Changing a nanobody one residue at a time against a thioredoxin family protein

The target was a thioredoxin family protein from Chloroflexota, possibly a single domain of it: MDTVQVVQIVGAPVACADGVKDVWRDIAGMAQTQLQRRFGSRVRVEYFDLFDPDCPSLPSEARLPVVFVNGHLFSSGGKISIPAIRKHLEIGASPSALSTP

The starting binder was this nanobody, numbered sequentially rather than by an antibody scheme: QVQLQESGGGLVEAGGSLRLSCLGSGLTVSRTPMGWFRQAPGKEREFVASIYPGDGSTNYADSVKGRFTISRDNAKNTVYLQMSSLKPEDTAVYYCAGIAPNGLVVWGQGTQVTVSS

This is the structural model for those sequences.
């Protein structure tokens, strides 16, 4: 129960017709808010630009955005699903971490 | 059909300099984020430097700040990494990377840089 779970989201700003947009960073901010509301300080959400010095290594043929949970690949490409991440965190916690009423 | 091709690697003495080139095909280097990574034997690939579309802002790993410079030549569709004050710990395969519009991270084949002490 005292293990901090880490969600890492890797993205990049995207050049569009009307400029550079950083949509995946905004989604990571929403994920931080929602997951911390559910799990408190037992969850951290970190966002990395692909080209940040501390960005986690990506798998071969990765498609952004990439999500890791506790260092393991969770998704590559498509939409970032906050509900799916939340469910994974509930299952991946220690067997007694969540007392399901 | 999207390809990145690195060149300019080689053997150099410590303290020396090299310039790496990354030629884009099927991808316009001025309109996509571009960067350099490196991988030493038995280690994970690590970020080195990046350059962004638009204002061309750049970012560097702490281990190379002040020694390496990333730049691009839009007319040649090429990204460069100017490496100076090279150290043996810079020995690695250097990869160019870019991001396709569909989110695919595209890598070049790599170019070997070997810095002898």

All structures and binding outcomes here were predicted from models of the complex, and none was measured.

The first candidate carried P33E in the binder's CDR1 and was predicted to bind more tightly than the starting design. Proline had rested against the target's F51, and glutamate kept that contact while also reaching the target's P13. The binder's P53 came against P13 too, whereas its Y52 lost both a hydrogen bond and packing with the target's D49. The added contact with P13 may have helped, but the explanation is incomplete, since E33 also put a negative charge near the negative D49. This candidate became the working design.

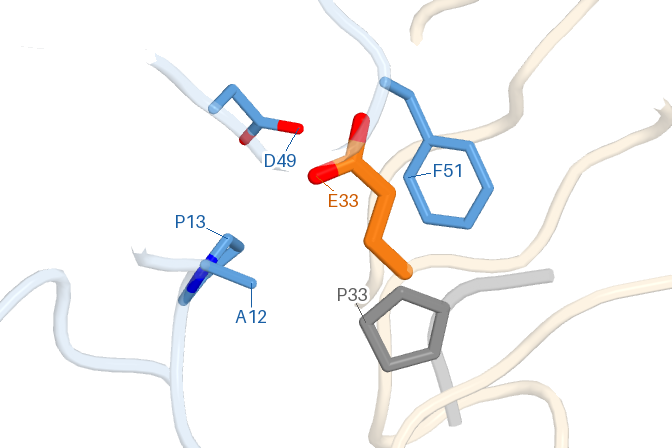
P33E beside the target's A12, P13, D49 and F51, with the old side chain in gray, the new one in orange and target residues in blue. Dashes in these pictures mark polar contacts in a single prediction; the text goes by what most predictions agree on, which may be fewer bonds.

With V105A, in CDR3, the modelled interaction got much weaker. Valine had packed against the target's L50 and L64, and its backbone had formed a hydrogen bond with that of the target's A62. Alanine only grazed L50 and A62, and the bond was gone. The loss of two methyl groups probably left a hydrophobic site underfilled and loosened the backbone pairing. Valine stayed.

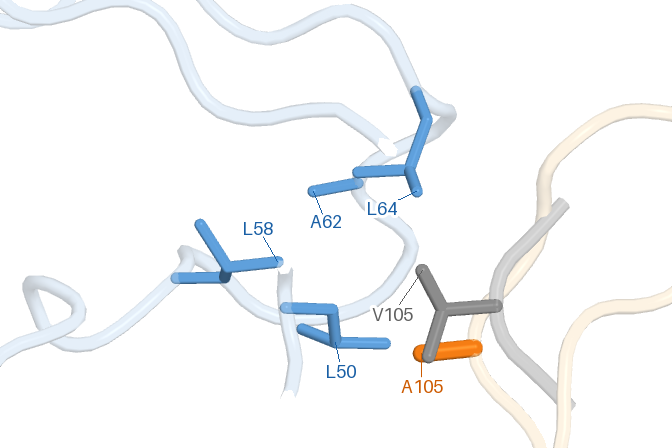
V105A with the target's L50, L58, A62 and L64.

Y52G, in CDR2, left predicted binding about the same. The tyrosine had lain against the target's P13, while glycine made no lasting contact. Removing a whole aromatic ring at so little cost suggested that this contact contributed little. The change was not carried forward.

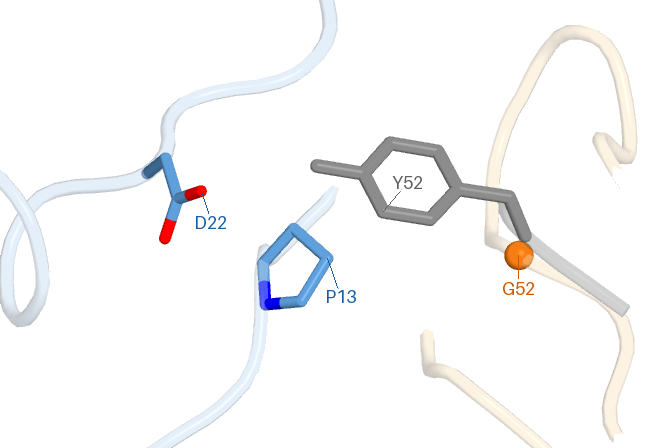
Y52G with the target's P13 and D22.

The candidate with L104T in CDR3 was predicted to bind more weakly. Leucine had packed against the target's E61 and R63, whose side chains offer nonpolar carbon stretches beneath their charged tips. The shorter, more polar threonine merely brushed A62 and R63. The binder also lost the hydrogen bond from N102 to R63 and the contact of E33 with P13. Poorer cover of those carbon stretches was a plausible cause, and leucine was kept.

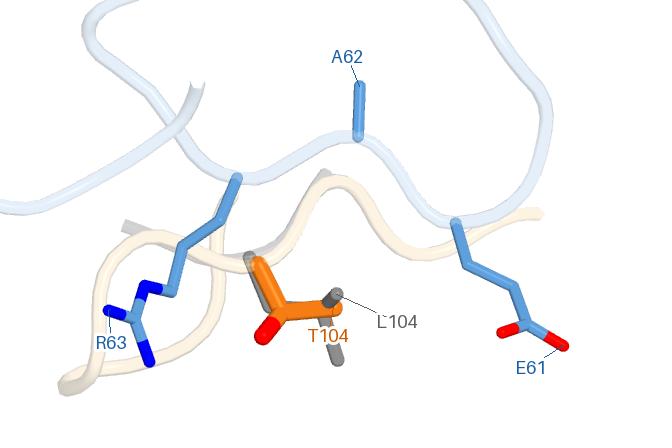
L104T with the target's E61, A62 and R63.

A97M, at the base of CDR3, made no appreciable difference to the modelled interaction. Alanine had contacted only the target's F51, and the longer methionine reached L50 as well. Meanwhile the binder's F47 lost its contact with the target's P53. That loss, or the cost of ordering a flexible side chain, may have offset the gain. The working design kept alanine.

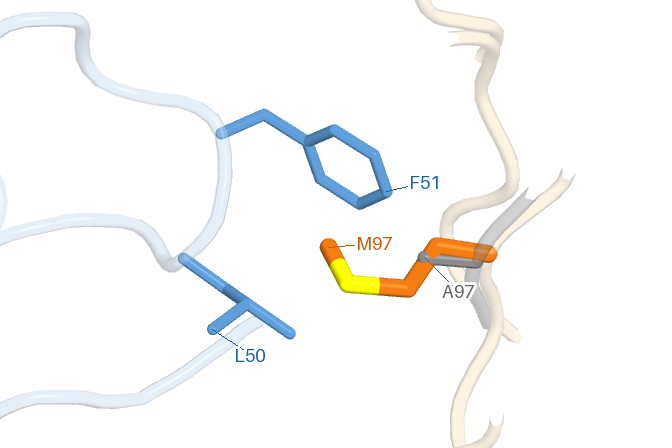
A97M with the target's L50 and F51.

E33I weakened predicted binding. On paper it looked attractive: isoleucine kept glutamate's contacts with the target's P13 and F51, added A12 and D49, and removed the pairing of like charges. The binder's Y52 even recovered its hydrogen bond to D49. These contacts did not explain the result, a reminder that touching more of a target need not improve a design. E33 remained.

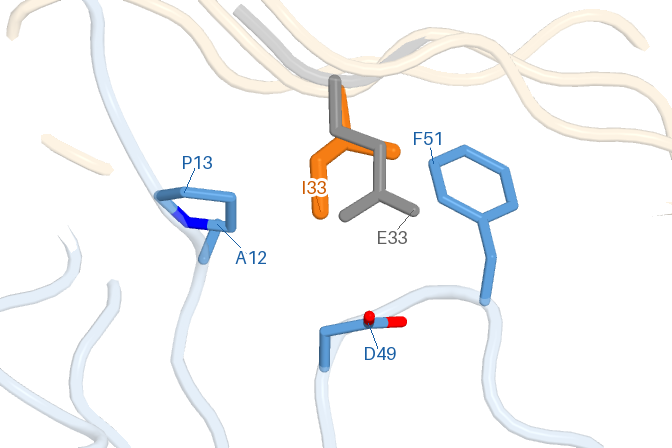
E33I with the target's A12, P13, D49 and F51.

After G35S, in CDR1, the binder was predicted to bind far more weakly. Glycine had been only just in contact with the target's F51, and with serine the complex could not be modelled with confidence. The absence of a side chain may have been what left room for the F51 ring, though a disturbance of the nanobody's own fold was also possible. The change was dropped.

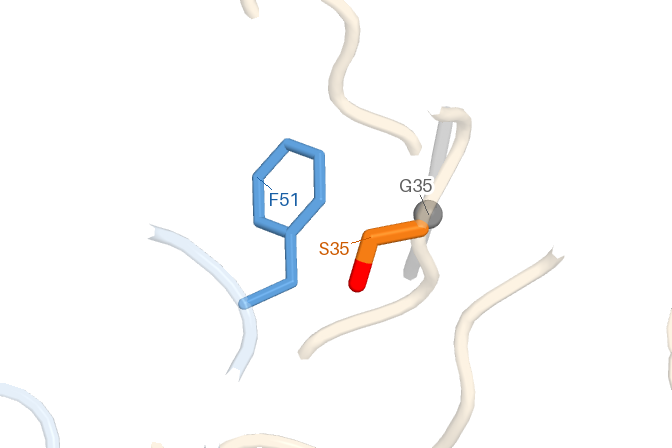
G35S with the target's F51.

G35R likewise made the modelled interaction much weaker. Arginine might in principle pair with the target's acidic D49 or D52, but no reliable binding arrangement emerged to replace the one in which glycine skimmed F51. A long, charged side chain presumably could not be housed where even serine had been unfavorable. Glycine was retained.

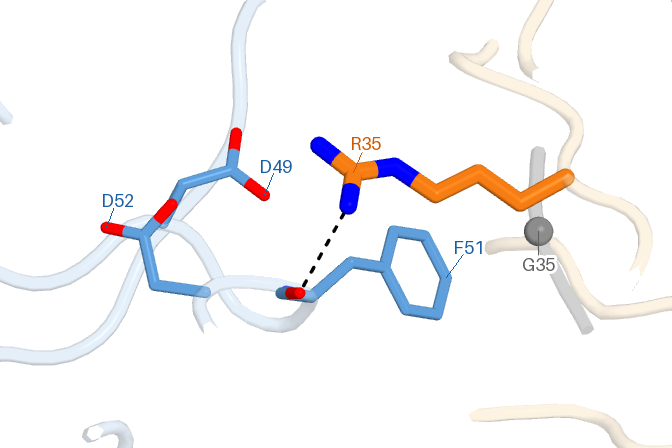
G35R with the target's D49, F51 and D52.

The next candidate, L104E, was predicted to bind more weakly than the working design. Although glutamate could have formed a salt bridge with the target's R63, it made only glancing contact with A62 and R63. Leucine's packing against E61 and R63 disappeared, as did the hydrogen bond from the binder's N102 to R63. Threonine had lost the same interactions, suggesting that nonpolar bulk suited this spot despite its charged surroundings. L104 stayed.

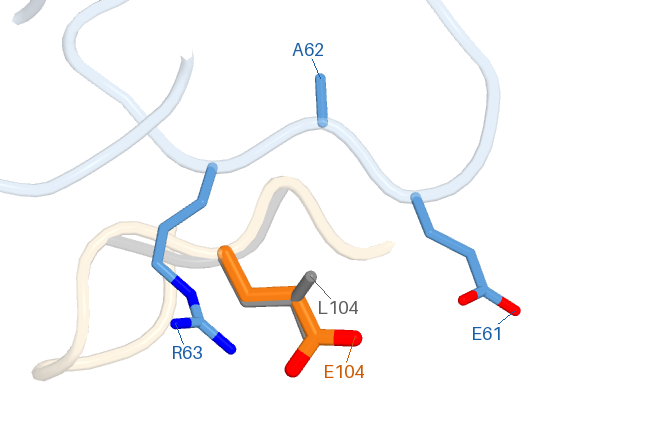
L104E with the target's E61, A62 and R63.

With A97L, the modelled interaction got stronger. Leucine kept alanine's contact with the target's F51 and added one with L50. Methionine had reached the same two residues without benefit, so reach alone was not enough. Leucine's branched, less flexible side chain may have fitted better, and it did not cost the binder's F47 its contact with the target's P53. The working design now carried P33E and A97L.

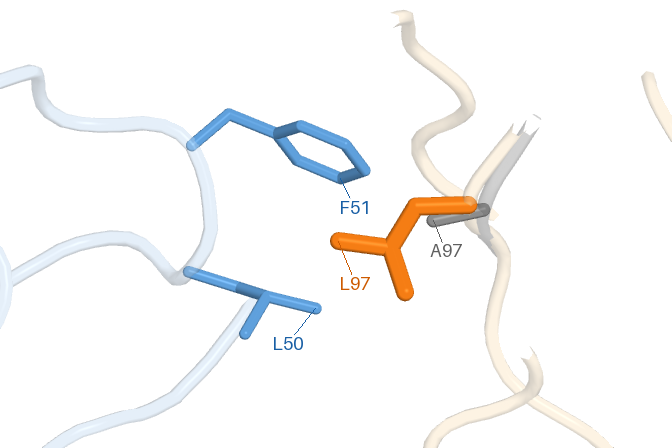
A97L with the target's L50 and F51.

Predicted binding was essentially unchanged by N102G in CDR3. Asparagine had formed a hydrogen bond to the target's R63, and glycine made one through its backbone instead. The asparagine side chain therefore seemed dispensable, perhaps because the main chain could do the same job. With nothing gained, N102 was left in place.

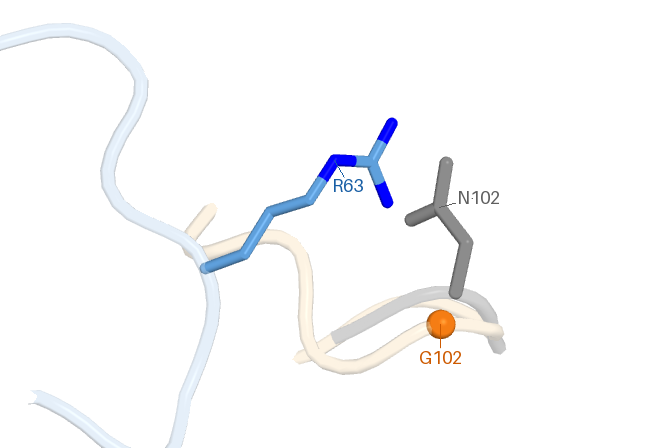
N102G with the target's R63.

V105I gave a candidate that was predicted to bind more weakly. Isoleucine preserved valine's packing against the target's L50 and L64 and the backbone hydrogen bond with A62, and it added packing against A62. No lost contact accounted for the decline. Taken with the much larger penalty for alanine, it suggested a site closely matched to valine, where an extra methyl group caused crowding. Valine was kept.

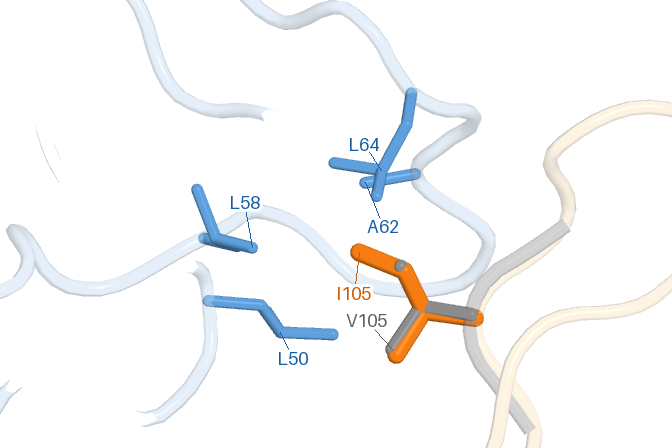
V105I with the target's L50, L58, A62 and L64.

The modelled interaction got weaker with L97S. Serine still met the target's F51 but no longer reached L50, and it brought a hydroxyl group into a hydrophobic setting. Of the four residues tried here, leucine appeared to offer the best combination of size, shape and nonpolar surface, and it remained in the working design.

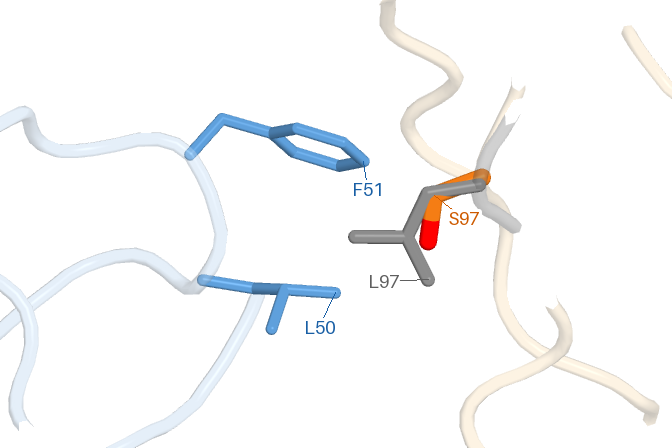
L97S with the target's L50 and F51.

R31S, in CDR1, had little effect on predicted binding. Arginine had engaged the target's A15 through packing, a hydrogen bond from its side chain to the A15 backbone, and a hydrogen bond between the two backbones. Serine kept only the bond between backbones, implying that the arginine side chain added little. The change was not adopted.

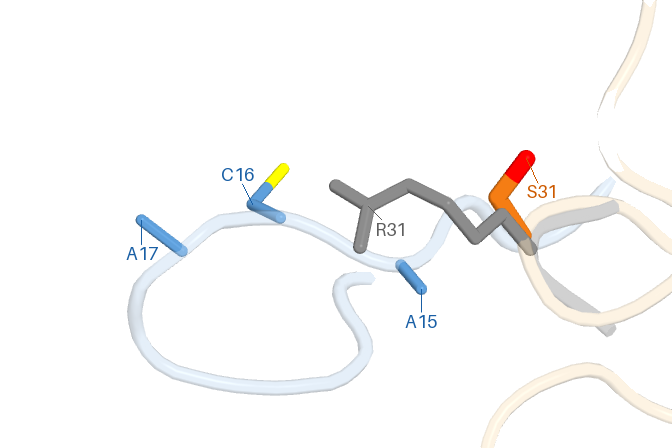
R31S with the target's A15, C16 and A17.

The G35K candidate was predicted to bind far more weakly. Where glycine had lightly touched the target's F51, lysine yielded no trustworthy model of the complex. Small polar and long basic replacements had now fared alike, which pointed to a lack of space more than to charge, although there were no dependable contacts to confirm this. G35 stayed.

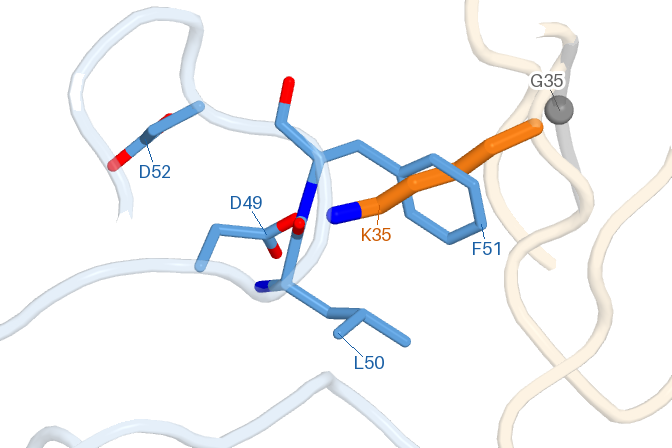
G35K laid onto the earlier design's pose, with the target's D49, L50, F51 and D52.

With G103F in CDR3, the binder was predicted to bind more tightly. Glycine had contributed a backbone hydrogen bond with the target's L64. Phenylalanine preserved it and laid its ring against the target's W24 and L64, probably burying hydrophobic surface that glycine had left uncovered. This change joined the working design.

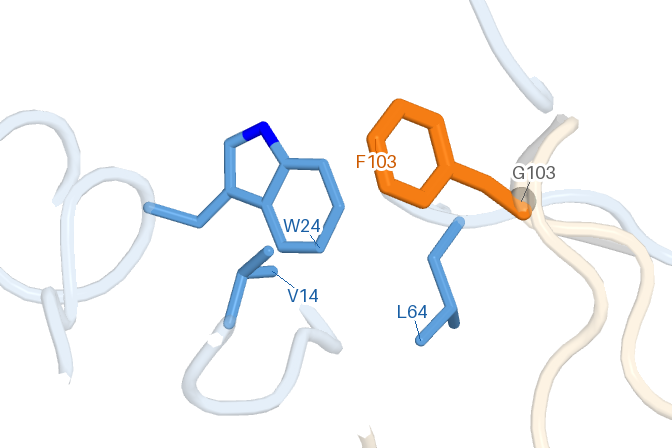
G103F with the target's V14, W24 and L64.

The best design overall combined P33E, A97L and G103F. Its interface was modelled with confidence, and it was predicted to bind far more tightly than the starting nanobody.

Its sequence was: QVQLQESGGGLVEAGGSLRLSCLGSGLTVSRTEMGWFRQAPGKEREFVASIYPGDGSTNYADSVKGRFTISRDNAKNTVYLQMSSLKPEDTAVYYCLGIAPNFLVVWGQGTQVTVSS

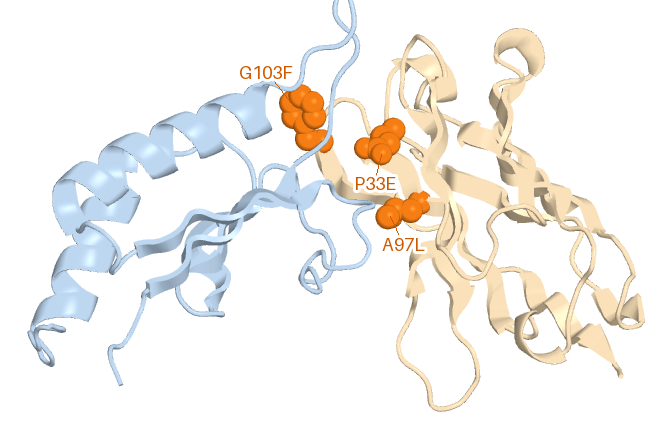
The whole final complex, with the target in pale blue, the binder in pale orange and the side chains that differ from the start as orange spheres.

The predictions favored a binder that fitted closely around the target's hydrophobic L50, F51 and L64. The F51 ring was met by the binder's E33, F37, F47, S50 and L97, while I99 lay against L50 and L64, although F37, F47, S50 and I99 were never varied. Position 97 did best with leucine, and position 105 with valine rather than anything slightly smaller or larger. An aromatic ring at 103 reached the target's W24, and leucine at 104 covered its E61 and R63. These side chains accompanied backbone hydrogen bonds from binder positions 103 and 105 to the target's L64 and A62. Glutamate was preferred at 33, for reasons the contacts left unclear, whereas the side chains at 31, 52 and 102 mattered little in the changes tried.

Above all, the predictions argued against replacing the binder's G35 or shrinking its V105. They also disfavored polar residues at 97 and 104 and isoleucine at 33 or 105, where additional contacts came with weaker modelled binding.